Interviewer: An aspartate sits in a loop beside a helix on our target, the bacterial iron-sulfur cluster repair protein YtfE.

The target sequence is: MTPCDLDTSVPDWIIDHPQTLAVFEALGIDCSCGGKSLGYACRVRGLDAEAVLAKLRQCLSDHEPI

The starting antibody Fv is: VH: QITLKESGPTLVKPTQTLTLTCTVSGFSLTDNSVNWIRQPPGKALEWLGVITRDGGTYYNAAFMSRLTITKDNSKNQVVLTMNNMDPVDTATYYCARRISTYTSSFIDYWGQGTLVTVSS VL: DIQMTQSPSSLSASVGDRVTITCKASQDIINFLAWYQQKPGKAPKLLIYDASTRYTGVPDRFSGSGYGTDFTFTISSLQPEDIATYFCQQSMALPKTFGQGTKLEIK

Folding the sequences together gives this model.
């Protein structure tokens, strides 16, 4: 199983990790767009993609069993 | 251990091109991004741009038309080029390392900075 | 661009005092916030990232909190070597933006 990354679509991020929806909403990333990668979504919104990726992974750590 | 050092001219005339070199040690440019940030005297820091480990560049739109960042991974050098300098560009220029772990991304090490004065 | 506004602009305190500095973002930045210390003529040093995580080697008296738009930086017991300018930085959006700084002095 490959962890979600910048090439993973925003819908797949949310399907695989529903807790990330709140982060995407705070970032203003459109969750209704099919097929757009996280990296693309960040670029078009002027977001730091590496920082956003790390934040999403931090969200997973905070909400998943150790 | 981890260091960044800015070098280049300290005095530039208006309209000239500034070229600054950041020499890094203790980490690889293939593993970390390097940012350029400046601080005008008595004012807040201004982010200029970044070159990522893969060589991608992102620039502050305010400077984008006259700013270029390049690197040479084997020489451990990142180069800032800024065209058409103006007296308002007088500032201390820093290069700084961004580290990205799995769960965090932040700027941790800064160079000592170099003051560039733009004057007739 | 996301504006970062610090309060106060300057502050005088005695050794041993608790010092609090605030930073407001012009929009929700979640916890994409760092705090830096800058002494005169020196490069900034990272103290806190992700709003509340202390960087390696940073003394326990430095702490941060906040989420969204309102952030707080605290020195629990001021020491003479803490004389510096402190500023916040958001790392959510490009361009990265910085607070104007808070100059801290010992009275």
């Amino acid at each position: 199983m490959t962890p979600c990354d910048l090439d993973t679509s925003v819908p797949d991020w949310i399907i695989d990790h529903p807790q990330t929806l709140a982060v995407f909403e705070a970032l203003g990333i459109d969750c209704s767009c099919g097929g757009k990668s996280l990296g693309y979504a960040c670029r078009v919104r002027g977001l730091d993609a590496e920082a956003v990726l790390a934040k999403l992974r931090q969200c997973l750590s905070d909400h998943e069993p150790i | 251990q981890i260091t960044l050092k800015e070098s280049g001219p300290t005095l530039v005339k208006p309209t000239q091109t500034l070229t600054l070199t950041c020499t890094v040690s203790g980490f690889s440019l293939t593993d970390n991004s390097v940012n350029w940030i400046r601080q005008p005297p008595g004012k807040a820091l201004e982010w200029l741009g970044v070159i990522t480990r893969d060589g991608g560049t992102y620039y502050n739109a305010a400077f984008m038309s006259r700013l270029t960042i390049t690197k040479d991974n084997s020489k451990n050098q990142v180069v800032l080029t800024m065209n058409n300098m103006d007296p308002v560009d007088t500032a201390t220029y820093y290069c700084a390392r961004r580290i990205s772990t799995y769960t965090s991304s932040f700027i941790d090490y800064w160079g000592q900075g170099t003051l560039v004065t733009v004057s007739s | 661009d996301i504006q970062m506004t610090q309060s106060p602009s300057s502050l005088s305190a005695s050794v041993g005092d608790r010092v609090t500095i605030t930073c407001k973002a012009s929009q929700d930045i979640i916890n994409f916030l760092a705090w830096y210390q800058q002494k005169p003529g020196k490069a900034p040093k990272l103290l806190i990232y992700d709003a509340s995580t202390r960087y390696t080697g940073v003394p326990d008296r430095f702490s941060g909190s906040g989420y969204g738009t309102d952030f707080t930086f605290t020195i629990s017991s001021l020491q003479p070597e803490d004389i510096a300018t402190y500023f916040c930085q958001q790392s959510m959006a490009l361009p990265k933006t910085f607070g104007q700084g808070t100059k801290l002095e010992i009275k």

How does the antibody meet that aspartate?

Designer: Target D48 forms salt bridges with VH R98 and VL K96, numbering each chain sequentially. Every structure and binding outcome here is a computed prediction, not a measurement.

Interviewer: Does swapping VL I to L at position 30 make binding tighter or looser than in our reference, the starting design?

Designer: Neither; it is predicted to bind about as well, so isoleucine stays. Both side chains rest against target A26 and L27, a hydrophobic patch. Other contacts shift, including a lost salt bridge from VL D50 to target K55, with little net effect.

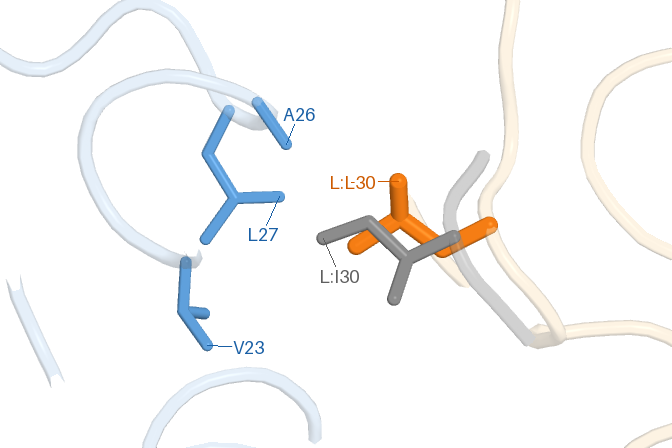
VL I to L at position 30, with the old side chain gray, the new one orange, and target V23, A26 and L27 blue. These views use one predicted model apiece and draw its polar contacts as dashes; a bond that most other predictions lack is treated as absent in the text.

Interviewer: Say we swap VH N to D at position 32 and VH S to T at position 100. Gain, loss, or no real change?

Designer: A predicted gain, and this becomes the reference. VH position 32 has no settled target contact either way, and VH T100 keeps serine's hydrogen bond to target E50. VH R98 stops packing against that glutamate. These contacts don't explain the gain, and neither swap can take the credit alone.

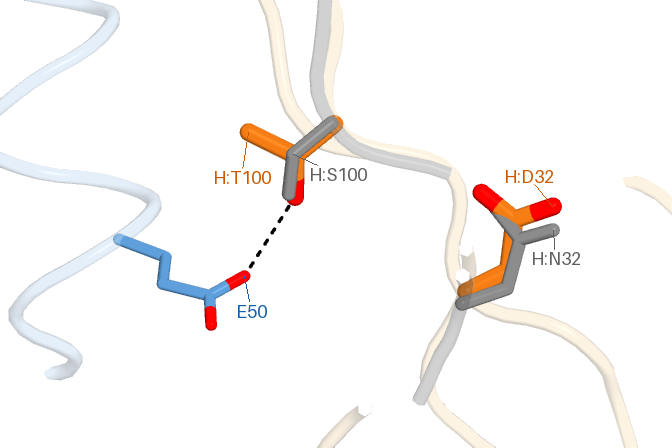
VH N to D at position 32 and S to T at position 100, with target E50.

Interviewer: Does VL I to Y at position 30 help or damage the interface?

Designer: Predicted binding suffers badly, so isoleucine stays. It lies against target A26 and L27, whereas tyrosine cannot be placed with confidence. The large polar ring may not fit, though that is only an inference.

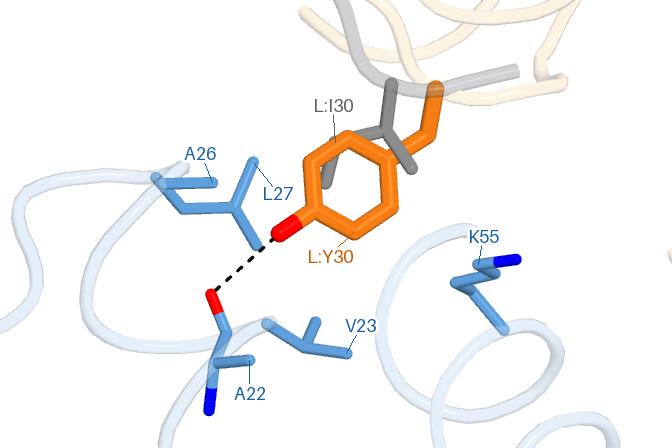
VL I to Y at position 30, with target A22, V23, A26, L27 and K55.

Interviewer: Where does a design with VH S to V at position 105 and VL D to Y at position 28 stand?

Designer: Level with the reference in predicted binding, so neither is kept. Valine retains the contact with target A51 and adds E50, while tyrosine leans on target A26, which aspartate only grazes. However, VH T103 and VL N31 lose hydrogen bonds to target Q58, and VL N31 stops packing against target K55. The changes may cancel.

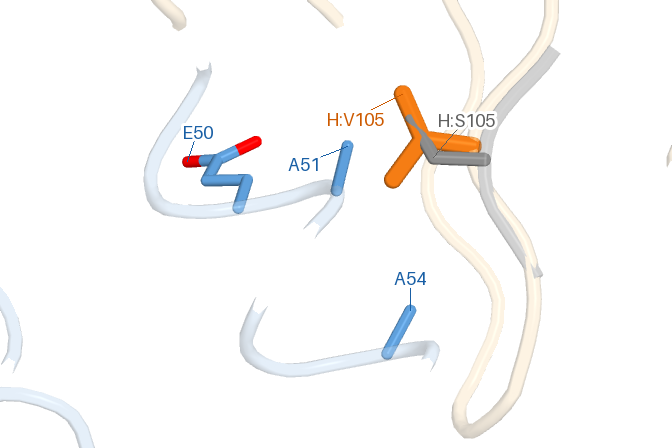
VH S to V at position 105, with target E50, A51 and A54.

Interviewer: Tell me whether VL N to D at position 31 gains or loses affinity.

Designer: It gains predicted affinity and is carried forward. In this CDR-L1 position, asparagine hydrogen-bonds to target K55 and Q58 and packs against the lysine. Aspartate trades all that for a salt bridge to target K55, which suggests that matching its positive charge is worth more than the neutral contacts.

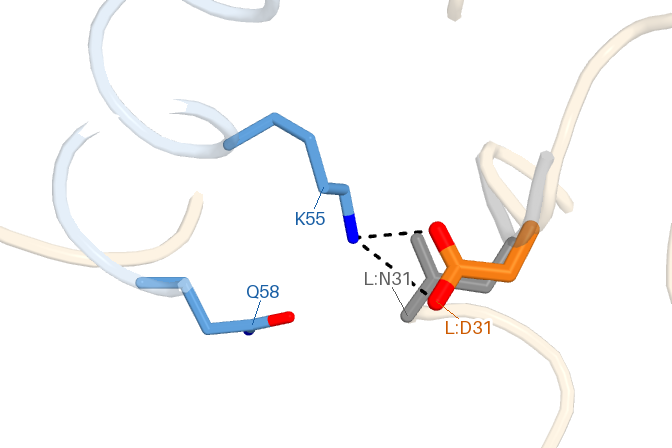
VL N to D at position 31, with target K55 and Q58.

Interviewer: With VL L to W at position 94, does the design bind more tightly or more loosely?

Designer: More tightly, by prediction, making it the new reference. Both residues lie against target D48 and share a backbone-to-backbone hydrogen bond with target G46. Tryptophan adds a hydrogen bond to the backbone of target L47. Its broad ring and NH donor plausibly help CDR-L3 grip this loop.

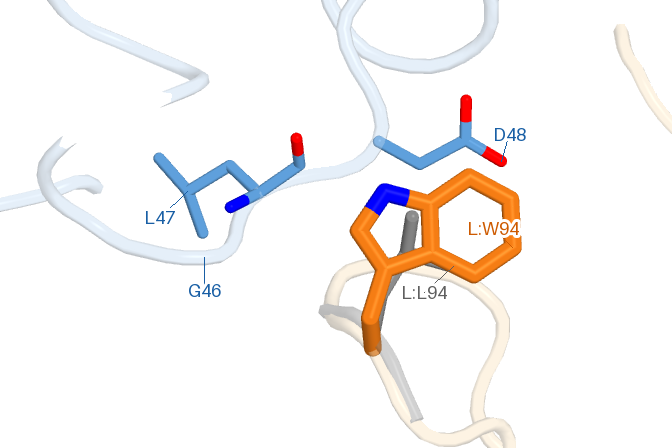
VL L to W at position 94, with target G46, L47 and D48.

Interviewer: Say we swap VL F to Y at position 32. Gain, loss, or no real change?

Designer: A predicted loss, so phenylalanine stays. It nestles against target A51, V52 and K55. Tyrosine adds a hydrogen bond to the backbone of target A51 but gives up V52. VL D50 also loses its bonds to target K55 and Q58, and VH T103 its bond to target Q58. Accommodating the hydroxyl seems to disturb the neighbors.

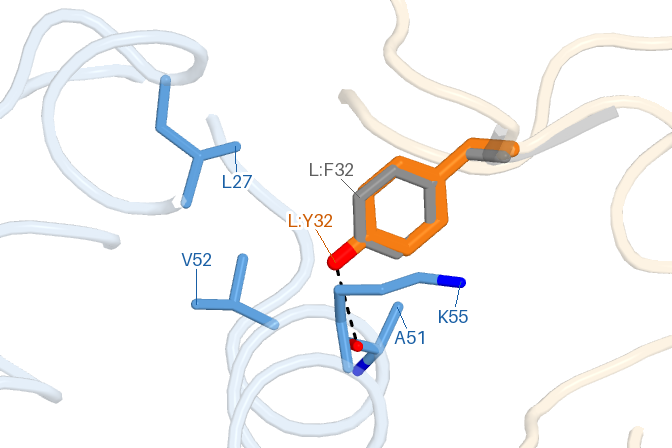
VL F to Y at position 32, with target L27, A51, V52 and K55.

Interviewer: Does VL K to H at position 96 help or damage the interface?

Designer: Binding is expected to hold, and lysine stays. Its packing and salt bridge with target D48 give way to a hydrogen bond from histidine. A polar partner may be enough here, perhaps because VH R98 still supplies a positive charge.

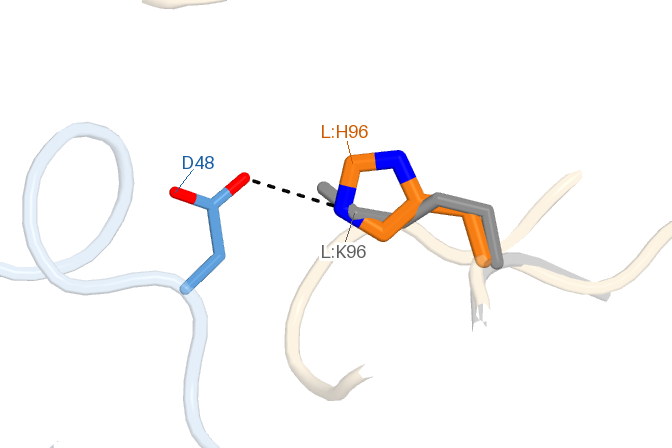
VL K to H at position 96, with target D48.

Interviewer: Where do VL S to N at position 91 and VL W to F at position 94 leave the design?

Designer: Level with the reference, as modelled, and neither is adopted. VL position 91 only brushes target D48 and A51 either way. Phenylalanine keeps the contacts with target G46 and D48, and packs against L47 instead of hydrogen-bonding to it. Another aromatic ring may serve, although the paired swap clouds that reading.

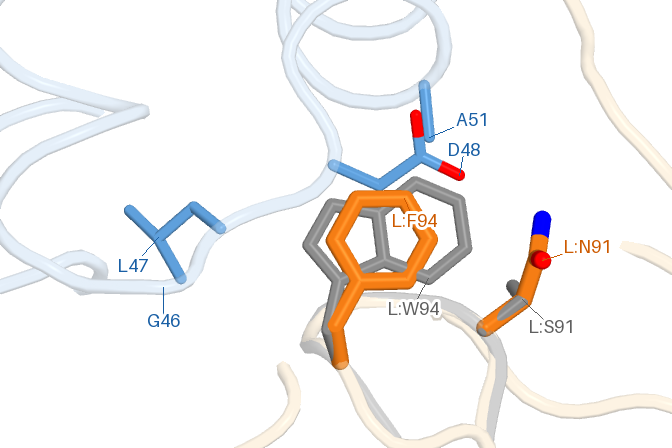
VL S to N at position 91 and W to F at position 94, with target G46, L47, D48 and A51.

Interviewer: Tell me whether VL S to N at position 91 alone gains or loses affinity.

Designer: Neither; predicted affinity is about unchanged, and serine stays. Both residues hardly reach target D48 and A51. That makes it less likely that asparagine masks a cost of phenylalanine in the previous design.

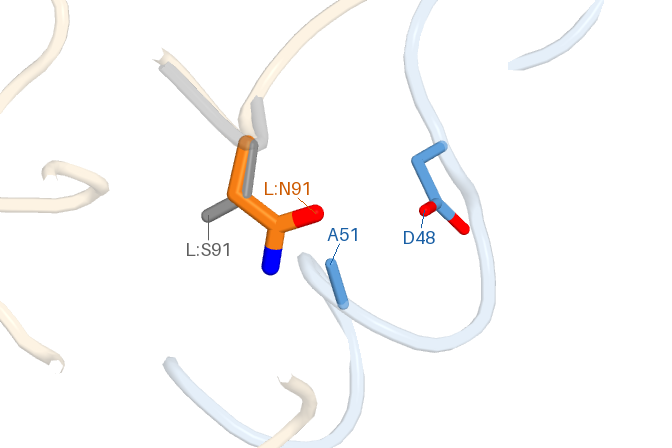
VL S to N at position 91, with target D48 and A51.

Interviewer: Is binding tighter or looser with VH T to I at position 103?

Designer: Neither, by prediction, so threonine stays. Both pack against target R57 and Q58 and keep a backbone hydrogen bond to Q58. Threonine's hydroxyl therefore looks dispensable at this CDR-H3 position.

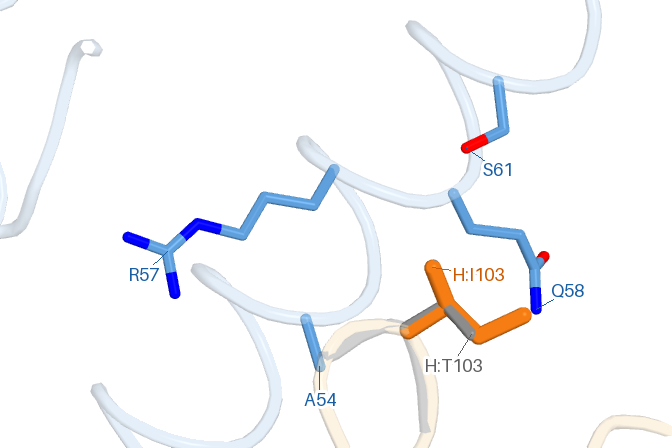
VH T to I at position 103, with target A54, R57, Q58 and S61.

Interviewer: Say we swap VL S to Y at position 91. Gain, loss, or no real change?

Designer: No real change is predicted, and the reference stands. Like serine, tyrosine merely skims target D48 and A51, so its extra bulk apparently finds nothing useful to hold.

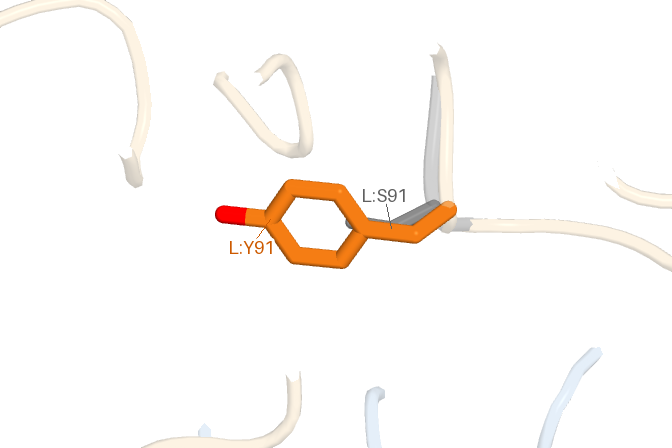
VL S to Y at position 91, with no target residue close enough to draw.

Interviewer: Do VH R to W at position 53 and VL M to T at position 92 help or damage the interface?

Designer: Binding is expected to suffer, so both are dropped. Arginine's salt bridge to target E50 becomes a hydrogen bond from tryptophan. Threonine keeps the backbone bond to target D48 but loses methionine's packing against target L27 and L47. Elsewhere, VL I30 picks up target V23, and VL D50 loses its salt bridge to target K55. Lost charge pairing, lost hydrophobic contact or both could be responsible.

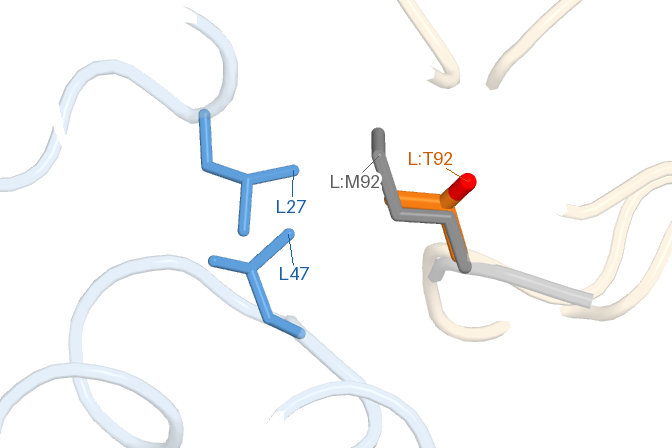
VL M to T at position 92, with target L27 and L47.

Interviewer: Where does a design with VH T to S at position 100 and VL W to L at position 94 stand?

Designer: Behind the reference in predicted binding, so neither reversal is kept. Serine still hydrogen-bonds to target E50, but leucine lacks the bond to the backbone of target L47, and the salt bridge from VL D50 to target K55 disappears. This fits tryptophan's earlier benefit without separating the two swaps.

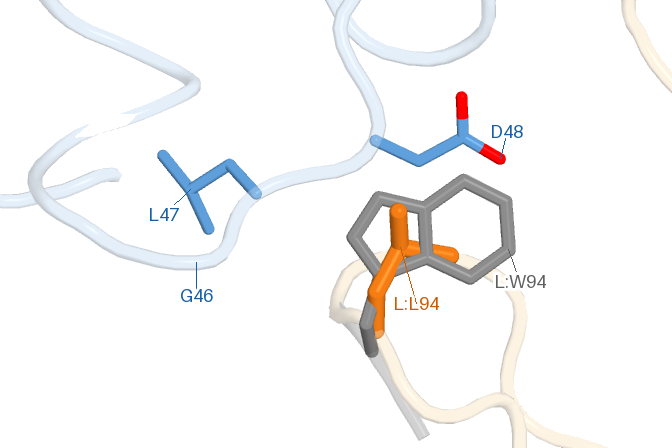
VL W to L at position 94, with target G46, L47 and D48.

Interviewer: Tell me whether VL W to T at position 94 gains or loses affinity.

Designer: It loses a great deal of predicted affinity, so tryptophan stays. The backbone bond to target G46 survives, but the bond to target L47 and the packing against D48 both go. Threonine is probably too small to cover the loop as leucine, phenylalanine and tryptophan do.

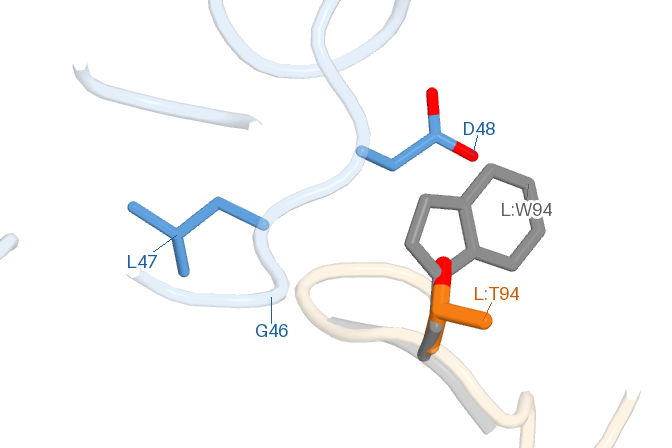
VL W to T at position 94, with target G46, L47 and D48.

Interviewer: Which design is best overall?

Designer: The one combining VH N to D at position 32, VH S to T at position 100, VL N to D at position 31 and VL L to W at position 94. It is predicted to bind far better than the start, with a confidently modelled interface.

Its sequence is: VH: QITLKESGPTLVKPTQTLTLTCTVSGFSLTDDSVNWIRQPPGKALEWLGVITRDGGTYYNAAFMSRLTITKDNSKNQVVLTMNNMDPVDTATYYCARRITTYTSSFIDYWGQGTLVTVSS VL: DIQMTQSPSSLSASVGDRVTITCKASQDIIDFLAWYQQKPGKAPKLLIYDASTRYTGVPDRFSGSGYGTDFTFTISSLQPEDIATYFCQQSMAWPKTFGQGTKLEIK

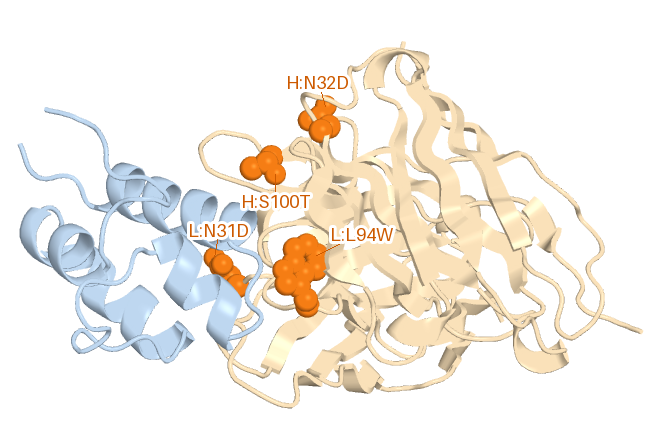
The whole final complex, with the target pale blue, the binder pale orange, and side chains that differ from the start as orange spheres.

Interviewer: What does this target want from a binder?

Designer: The predictions favor complementary charges: VH R53 and R98 at target E50, VH R98 and VL K96 at target D48, and VL D31 and D50 at target K55. Histidine also serves at VL position 96. They favor an aromatic ring at VL position 94 over the target loop, and hydrophobic packing from VL I30, F32 and M92. VH Y102, T103 and S105 line the target helix, while VH D32 and T100 are supported only as a pair.

The swaps at VL position 91 and VH position 103 make little predicted difference. The predictions argue against tyrosine at VL positions 30 and 32, a small side chain like threonine at VL position 94, and giving up the charge of VH R53 together with the hydrophobic reach of VL M92.